# A minibinder against a G39P N-terminal domain protein

An arginine stands almost at the N terminus of the target, a replicative helicase inhibitor G39P N-terminal domain-containing protein. It offers a binder two kinds of surface: a charged tip for salt bridges and an aliphatic stem for packing.

Target sequence: MRLTETGALLALISAYDNRNFNEETTAAWYDLLSPYTLAEAKHAVKKHYSETRDWLMPADVLRIIKTERRTRLAKVETIVPSRADMTDTAAELATTKALSKAIASGQLTPEQYGDYLRSDTPWSTYRRGILALKGAA

Starting minibinder, 77 residues: MSKEEKKAIAKYLISKMKELAKNPSPSTLPTFLFYFAMVIEIALNDDDDDDDEEEAEKIDRELLKLLIEFINKLKAQ

The predicted pose of the binder on its target:
Amino acid sequence: MRLTETGALLALISAYDNRNFNEETTAAWYDLLSPYTLAEAKHAVKKHYSETRDWLMPADVLRIIKTERRTRLAKVETIVPSRADMTDTAAELATTKALSKAIASGQLTPEQYGDYLRSDTPWSTYRRGILALKGAA
Amino acid sequence: MSKEEKKAIAKYLISKMKELAKNPSPSTLPTFLFYFAMVIEIALNDDDDDDDEEEAEKIDRELLKLLIEFINKLKAQ
């Protein structure tokens, strides 16, 4: 996530617990959360405050994100490219890594992954299709 | 959209956000957040071919300052 997205996350947290935050606080959270998506972090914050009254720390957000990434990956037995992405070893490896990231982060559901495999389309093409359906805001 | 057009639109939206941050209210919060999201999309949502990392970092920091100002002032009411 971007620095501004981390700021938006802290604004959400502040709506739950009234904490103050500033540029320094945002930078500290950004240092830990930047590898992850805003969507995952928002979900983790909402889950935390739906389950407990404990003070929210970056470790709580990271624990939830990492646990849910492991769960999403465990739902898929083997991650392989479609036939359209098996043109050479480099394309196959790059696509497998991209698919693994998309599944882990929740950008690609198990149903969408199955559709991608059946569609016989390149991941680059399929990815643009699902991004268009979700919209950018 | 050209790089110059993106910069002009981002500058305009940031000026609107600054105006809203002078007198924050619950009624203007949705408009402020809409402008915030648009600047991210236009100026910070990278394709590789229009990337100026120094300018993007400057915008990112300016947006963060405005968000903090708006939220903190709103809470102080």

Nothing here is measured; every structure and every outcome is computed.

In the starting complex, binder L44 and D60 meet this arginine, R2. Binder helices 2 and 3 converge on target T4, and helix 3 continues past target G7 and A11 and the stretch from N18 to T26. Each variant is made from the best binder so far, the incumbent, and compared with it.

## The helices around target T4

If the binder takes on I40L/D46E, its engagement with the target is expected to be preserved. On helix 2, binder I40 only grazes target R2 and T4, whereas leucine rests against target E5. Binder F36 picks up target A8, while binder L64 lets go of target E23, and these shifts may offset each other. Loop position 46 makes no lasting contact with either acidic side chain. The starting design remains the incumbent.

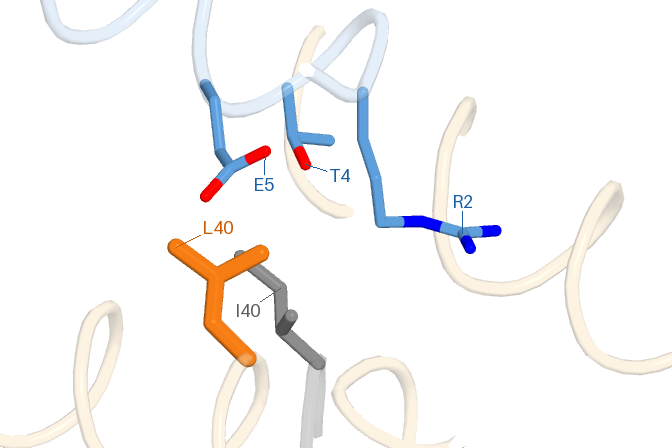
Binder change I40L beside target R2, T4 and E5, with the old side chain gray, the new one orange and target residues blue. Here and below, any dashes link polar atoms that lie close in one sampled model; the text follows the consensus of the predictions, so the two can differ.

For this binder, L44I/L64F is predicted to hinder binding severely. Binder L44, at the end of helix 2, lies against target R2 and makes a backbone hydrogen bond to it, while L64 on helix 3 fits among target L3, E23 and T26. The variant has no reliable bound arrangement. Branching nearer the backbone at 44 or a rigid ring at 64 could spoil the fit, and the pair is dropped.

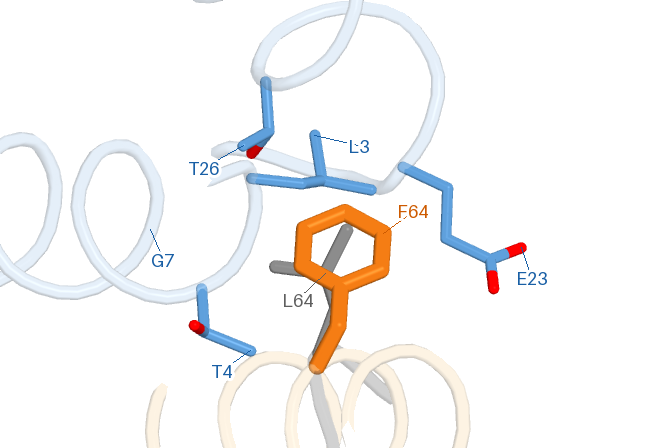
Binder change L64F among target L3, T4, G7, E23 and T26.

Judged against the incumbent, L63Y confers greatly diminished predicted binding. Binder L63, on helix 3, leans on target T4, whose methyl group suits an aliphatic neighbor. With tyrosine there, the complex cannot be modelled with confidence. The site plausibly lacks room for a long, polar-tipped ring, and leucine stays.

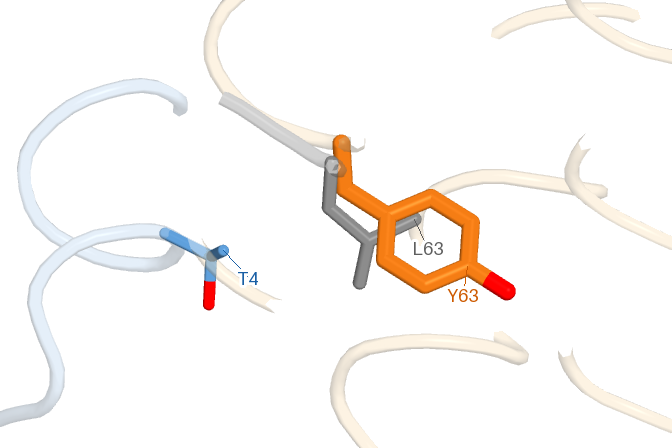
Binder change L63Y next to target T4.

The calculations indicate that L64I disfavors complex formation. Isoleucine at this helix 3 position keeps target T26 and reaches G7, but gives up target L3 and E23. The two side chains are isomers of similar hydrophobicity, so shape is the likely cause: leucine forks farther from the backbone and seems to span this patch better. L64 is retained.

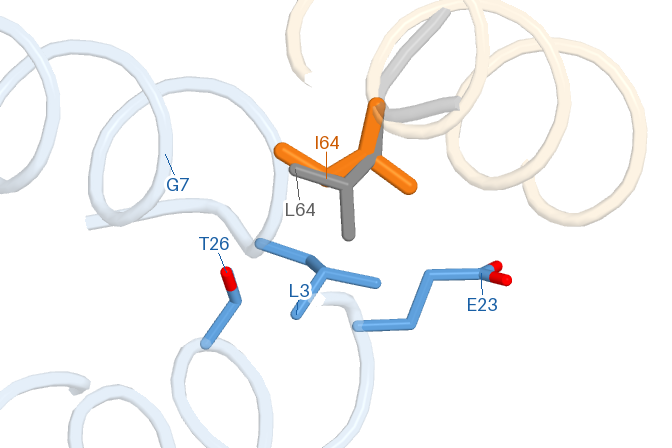
Binder change L64I with target L3, G7, E23 and T26.

## The flanks and the middle of the site

In comparison to the incumbent, the binder carrying N45Y/I68V shows a gain in predicted affinity. Binder N45, in the loop after helix 2, scarcely reaches target R2. Tyrosine lies against target R2 and E5 and hydrogen-bonds to E5, while binder D60 adds packing against the arginine. On helix 3, the smaller V68 keeps target F21 and N22 but loses E23. A ring with a polar tip suits long, charged neighbors and is an attractive explanation, although neither change is tested alone. Both enter the new incumbent.

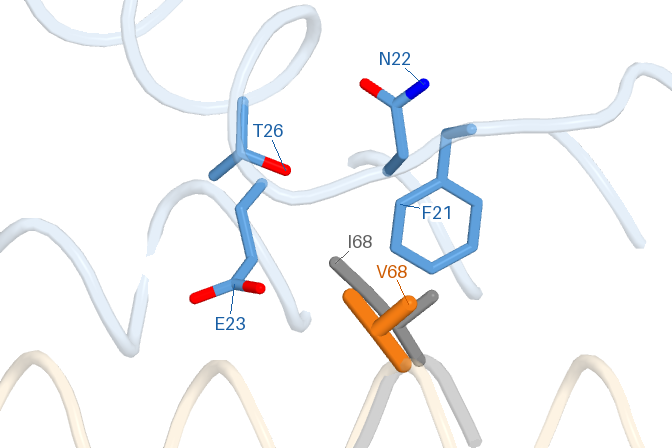
Binder change I68V near target F21, N22, E23 and T26.

When L67W is introduced into the incumbent, predicted binding declines sharply. Binder L67, on helix 3, covers target G7, where the lack of a side chain lets the helices approach closely. No dependable pose emerges with tryptophan, perhaps because its indole props them apart. The change is discarded.

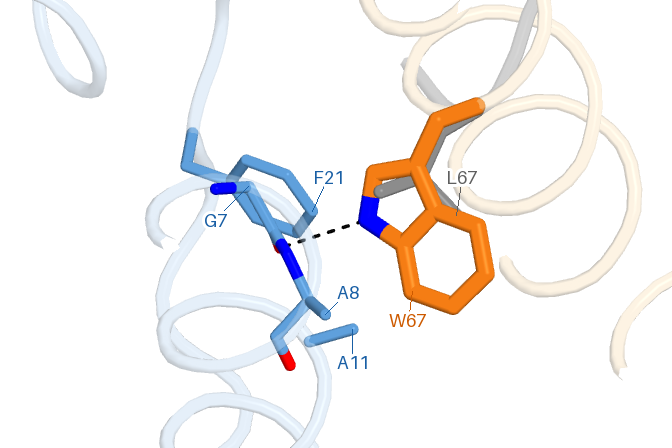
Binder change L67W facing target G7, A8, A11 and F21.

## The neighborhood of target R2

If the binder takes on D60L/V68L, its engagement with the target is expected to be badly impaired. On helix 3, binder D60 forms a salt bridge with target R2 and hydrogen-bonds to both the backbone and side chain of target T4, while V68 touches target F21 and N22. The variant's placement is uncertain. Leucine can supply none of the carboxylate's polar bonds, which makes D60L the likelier cause, though V68L may contribute. Neither is kept.

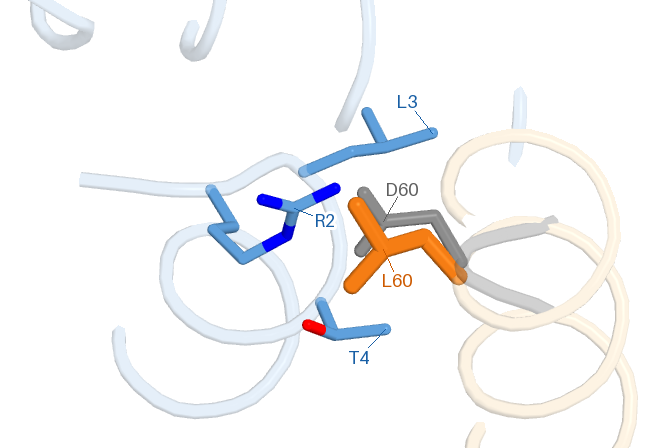
Binder change D60L with target R2, L3 and T4, the variant laid onto the earlier design's pose.

For this binder, L44I alone greatly hinders computed binding. Isoleucine still touches target R2, but the backbone hydrogen bond disappears, and binder I40 loses its packing against target T4. A beta-branched residue may distort the end of helix 2. This suggests that L44I could account for much of the earlier L44I/L64F result, without showing that L64F is harmless. Leucine stays.

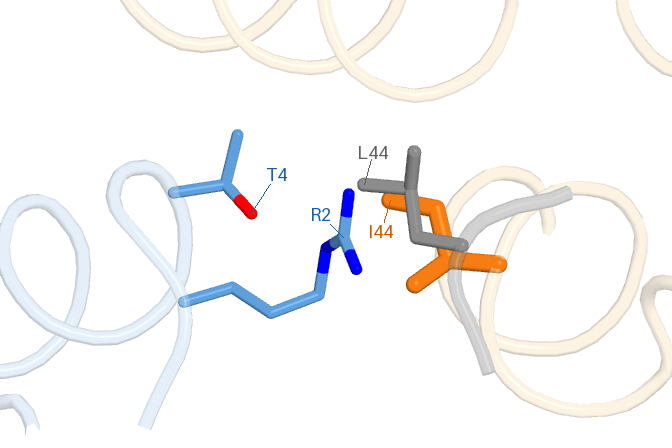
Binder change L44I beside target R2 and T4.

Judged against the incumbent, A56K confers improved binding in the model. Position 56, on helix 3, only brushes target R2 as either alanine or lysine. The new contact lies a turn away, where binder E53 forms a salt bridge with that arginine. The benefit thus appears indirect, perhaps arising as lysine reorients nearby acidic side chains. The variant becomes the incumbent.

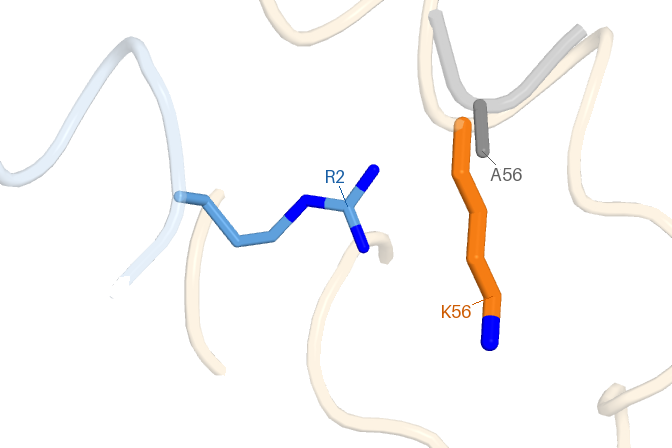
Binder change A56K near target R2.

## Helix 2 and its loop opposite target E5

The calculations indicate that I40L/L67G strongly disfavors complex formation. Binder I40 by now rests on target T4 and E5, whereas leucine merely skims T4. Glycine at 67 leaves target G7 uncovered, and binder F36 also parts from target T4. Since I40L was tolerated in an earlier pairing and background, suspicion falls mainly on glycine, which removes packing surface and tends to destabilize helices. The incumbent stands.

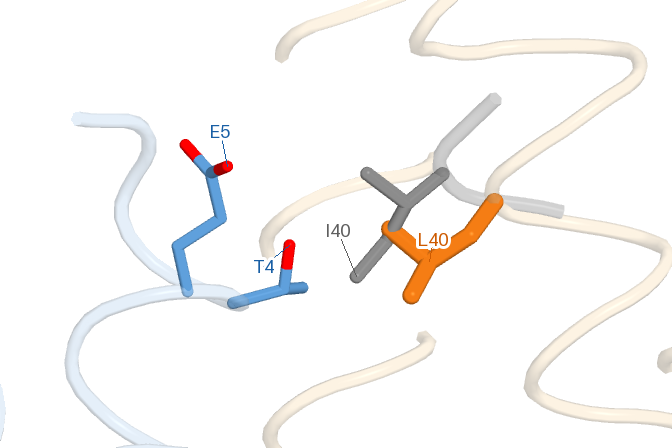
Binder change I40L opposite target T4 and E5.

In comparison to the incumbent, the binder carrying Y45H/E53W shows a loss of predicted affinity. Neither new residue holds a stable contact. Gone are the tyrosine's packing against target R2 and E5, its hydrogen bond to E5, and the salt bridge from binder E53 to target R2. Binder L44 regains its backbone hydrogen bond to the arginine, absent in the incumbent, but this apparently does not compensate. Both changes are set aside.

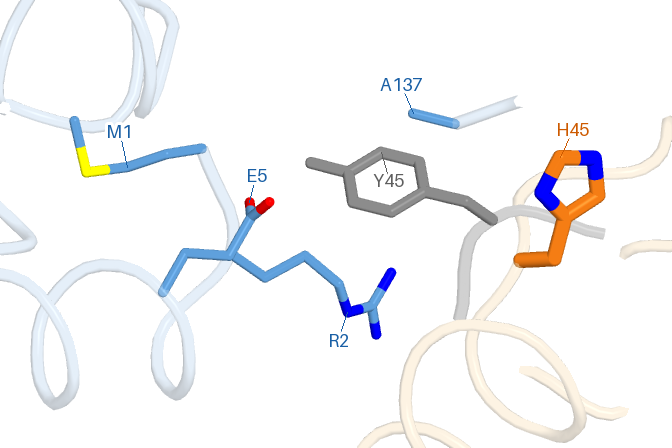
Binder change Y45H with target M1, R2, E5 and A137.

When L44Y/L63A is introduced into the incumbent, modelled binding falls steeply. The two leucines sit firmly against target R2 and T4 respectively, which their replacements hardly reach. Binder Y45 also loses its packing and hydrogen bond with target E5, and binder E53 its salt bridge. Too much bulk at one position and too little at the other may unseat this end of the interface. Both leucines remain.

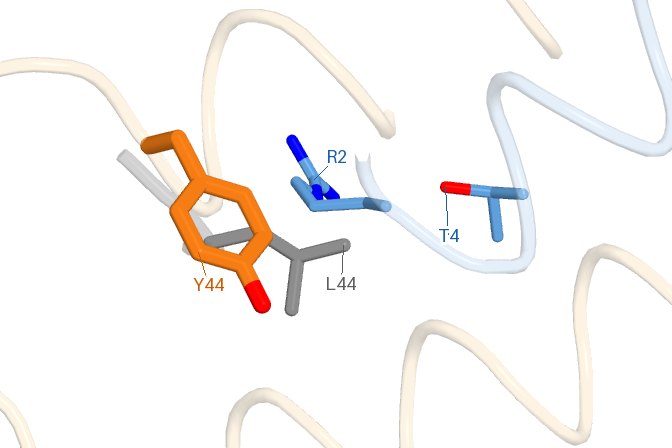
Binder change L44Y next to target R2 and T4.

For this binder, K16R/Y45E is predicted to hinder binding. Position 16, on helix 1, has no persistent target contact before or after. Glutamate at 45 replaces the tyrosine's packing and hydrogen bond with a negative charge close to target E5, and the bridge from binder E53 to target R2 lapses. Repulsion and lost packing probably outweigh any attraction to the nearby arginine. The variant is not carried forward.

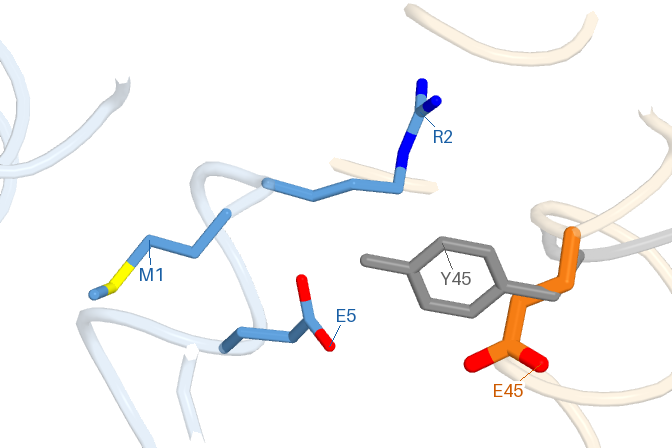
Binder change Y45E near target M1, R2 and E5.

Judged against the incumbent, L33M/I40V confers improved predicted binding. Both positions lie on helix 2. Methionine at 33 just reaches target A8, where leucine had no regular contact, and valine at 40 keeps target E5 while releasing T4. Binder F36 now meets target A8, and binder L64 gains packing and a backbone hydrogen bond with target T4, although binder D60 loses its bond to that threonine's side chain. The smaller valine may let the helices settle more snugly, but the credit cannot be divided. Both changes join the incumbent.

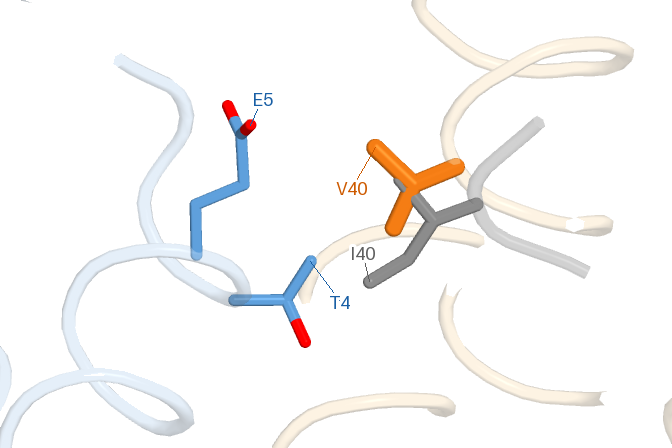
Binder change I40V beside target T4 and E5.

## Along helix 3

The calculations indicate that K58R is essentially neutral toward complex formation. Neither lysine nor arginine at this helix 3 position engages the target steadily, and the charge is conserved, so the interface has little reason to respond. The incumbent keeps its lysine.

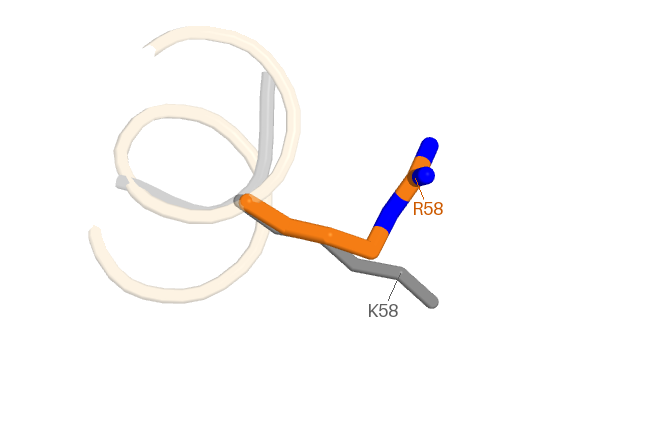
Binder change K58R, with no target residue close enough to be drawn.

In comparison to the incumbent, the binder carrying L63T/V68H shows a large loss of computed affinity. Binder L63 and V68 provide nonpolar contacts, the first with target T4 and the second with target F21 and N22. The variant yields no trustworthy pose in which to inspect their replacements. Threonine is shorter than leucine, histidine is bulkier than valine, and both are more polar, so either could weaken the packing. Neither is adopted.

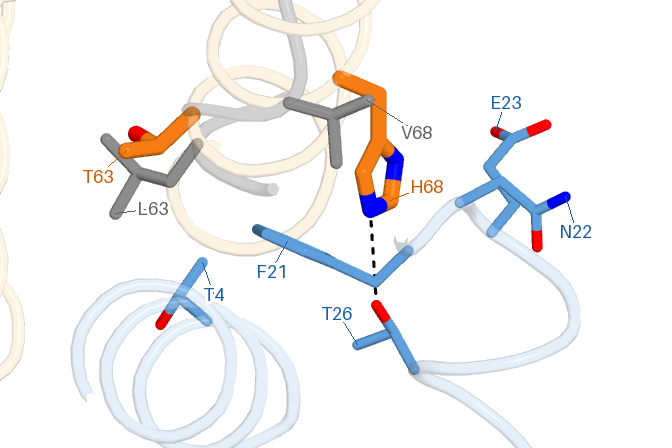
Binder changes V68H and L63T with target T4, F21, N22, E23 and T26.

When K56Y/L67H is introduced into the incumbent, predicted binding declines greatly. Tyrosine at 56 lacks even the lysine's faint contact with target R2, and the salt bridge from binder E53 vanishes, consistent with lysine supporting it. Histidine at 67 retains target A8 but not G7. Binder D60 recovers a hydrogen bond to target T4 but leaves target L3, and binder L64 loses its backbone bond to T4. A polar ring probably covers the glycine poorly, though both changes may matter. The incumbent is unchanged.

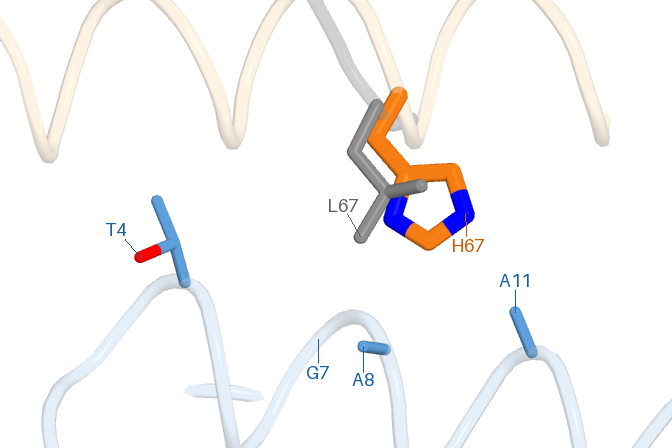
Binder change L67H facing target T4, G7, A8 and A11.

## The interface as a whole

The best design carries L33M/I40V/N45Y/A56K/I68V. It is predicted to bind far better than the starting design, and its interface is modelled with confidence.

Final sequence: MSKEEKKAIAKYLISKMKELAKNPSPSTLPTFMFYFAMVVEIALYDDDDDDDEEEKEKIDRELLKLLVEFINKLKAQ

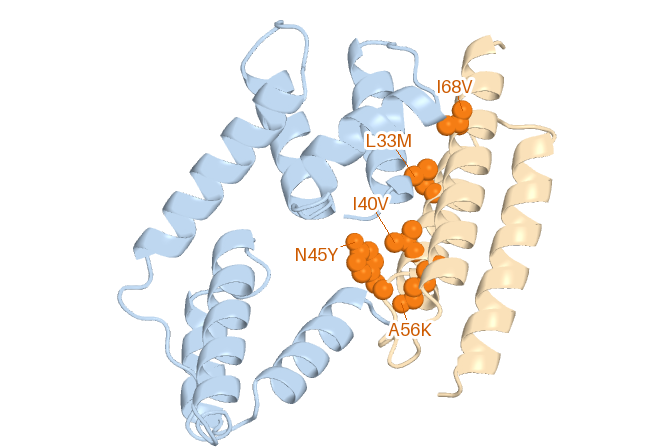
The final complex, with the target pale blue, the binder pale orange and side chains that differ from the start as orange spheres.

The predictions favor a binder that surrounds target R2 with both charge and packing. Acidic side chains at binder positions 53 and 60 supply salt bridges, with D60 also bonding to the backbone of target T4 and lysine at 56 seemingly helping indirectly. Leucine is preferred to isoleucine at 44. At 45, tyrosine serves both target R2 and E5, whereas variants bearing histidine or glutamate fare worse.

Along the target's first helix, the predictions favor medium-sized aliphatic side chains: leucines at binder positions 63, 64 and 67, covering target L3, T4, G7 and A8. Binder F36 and V40 border this strip, the valine being favored in company with M33. Binder V68 and I71 extend it to target F21, and binder K75 hydrogen-bonds to target S14 and the loop beyond, although positions 36, 71 and 75 are never varied.

The clearest things to avoid are large rings at binder positions 63 and 67 and beta-branching at 44 and 64. Paired changes also argue against small or polar replacements for the central leucines, removal of the carboxylate at 60, and a negative charge beside target E5.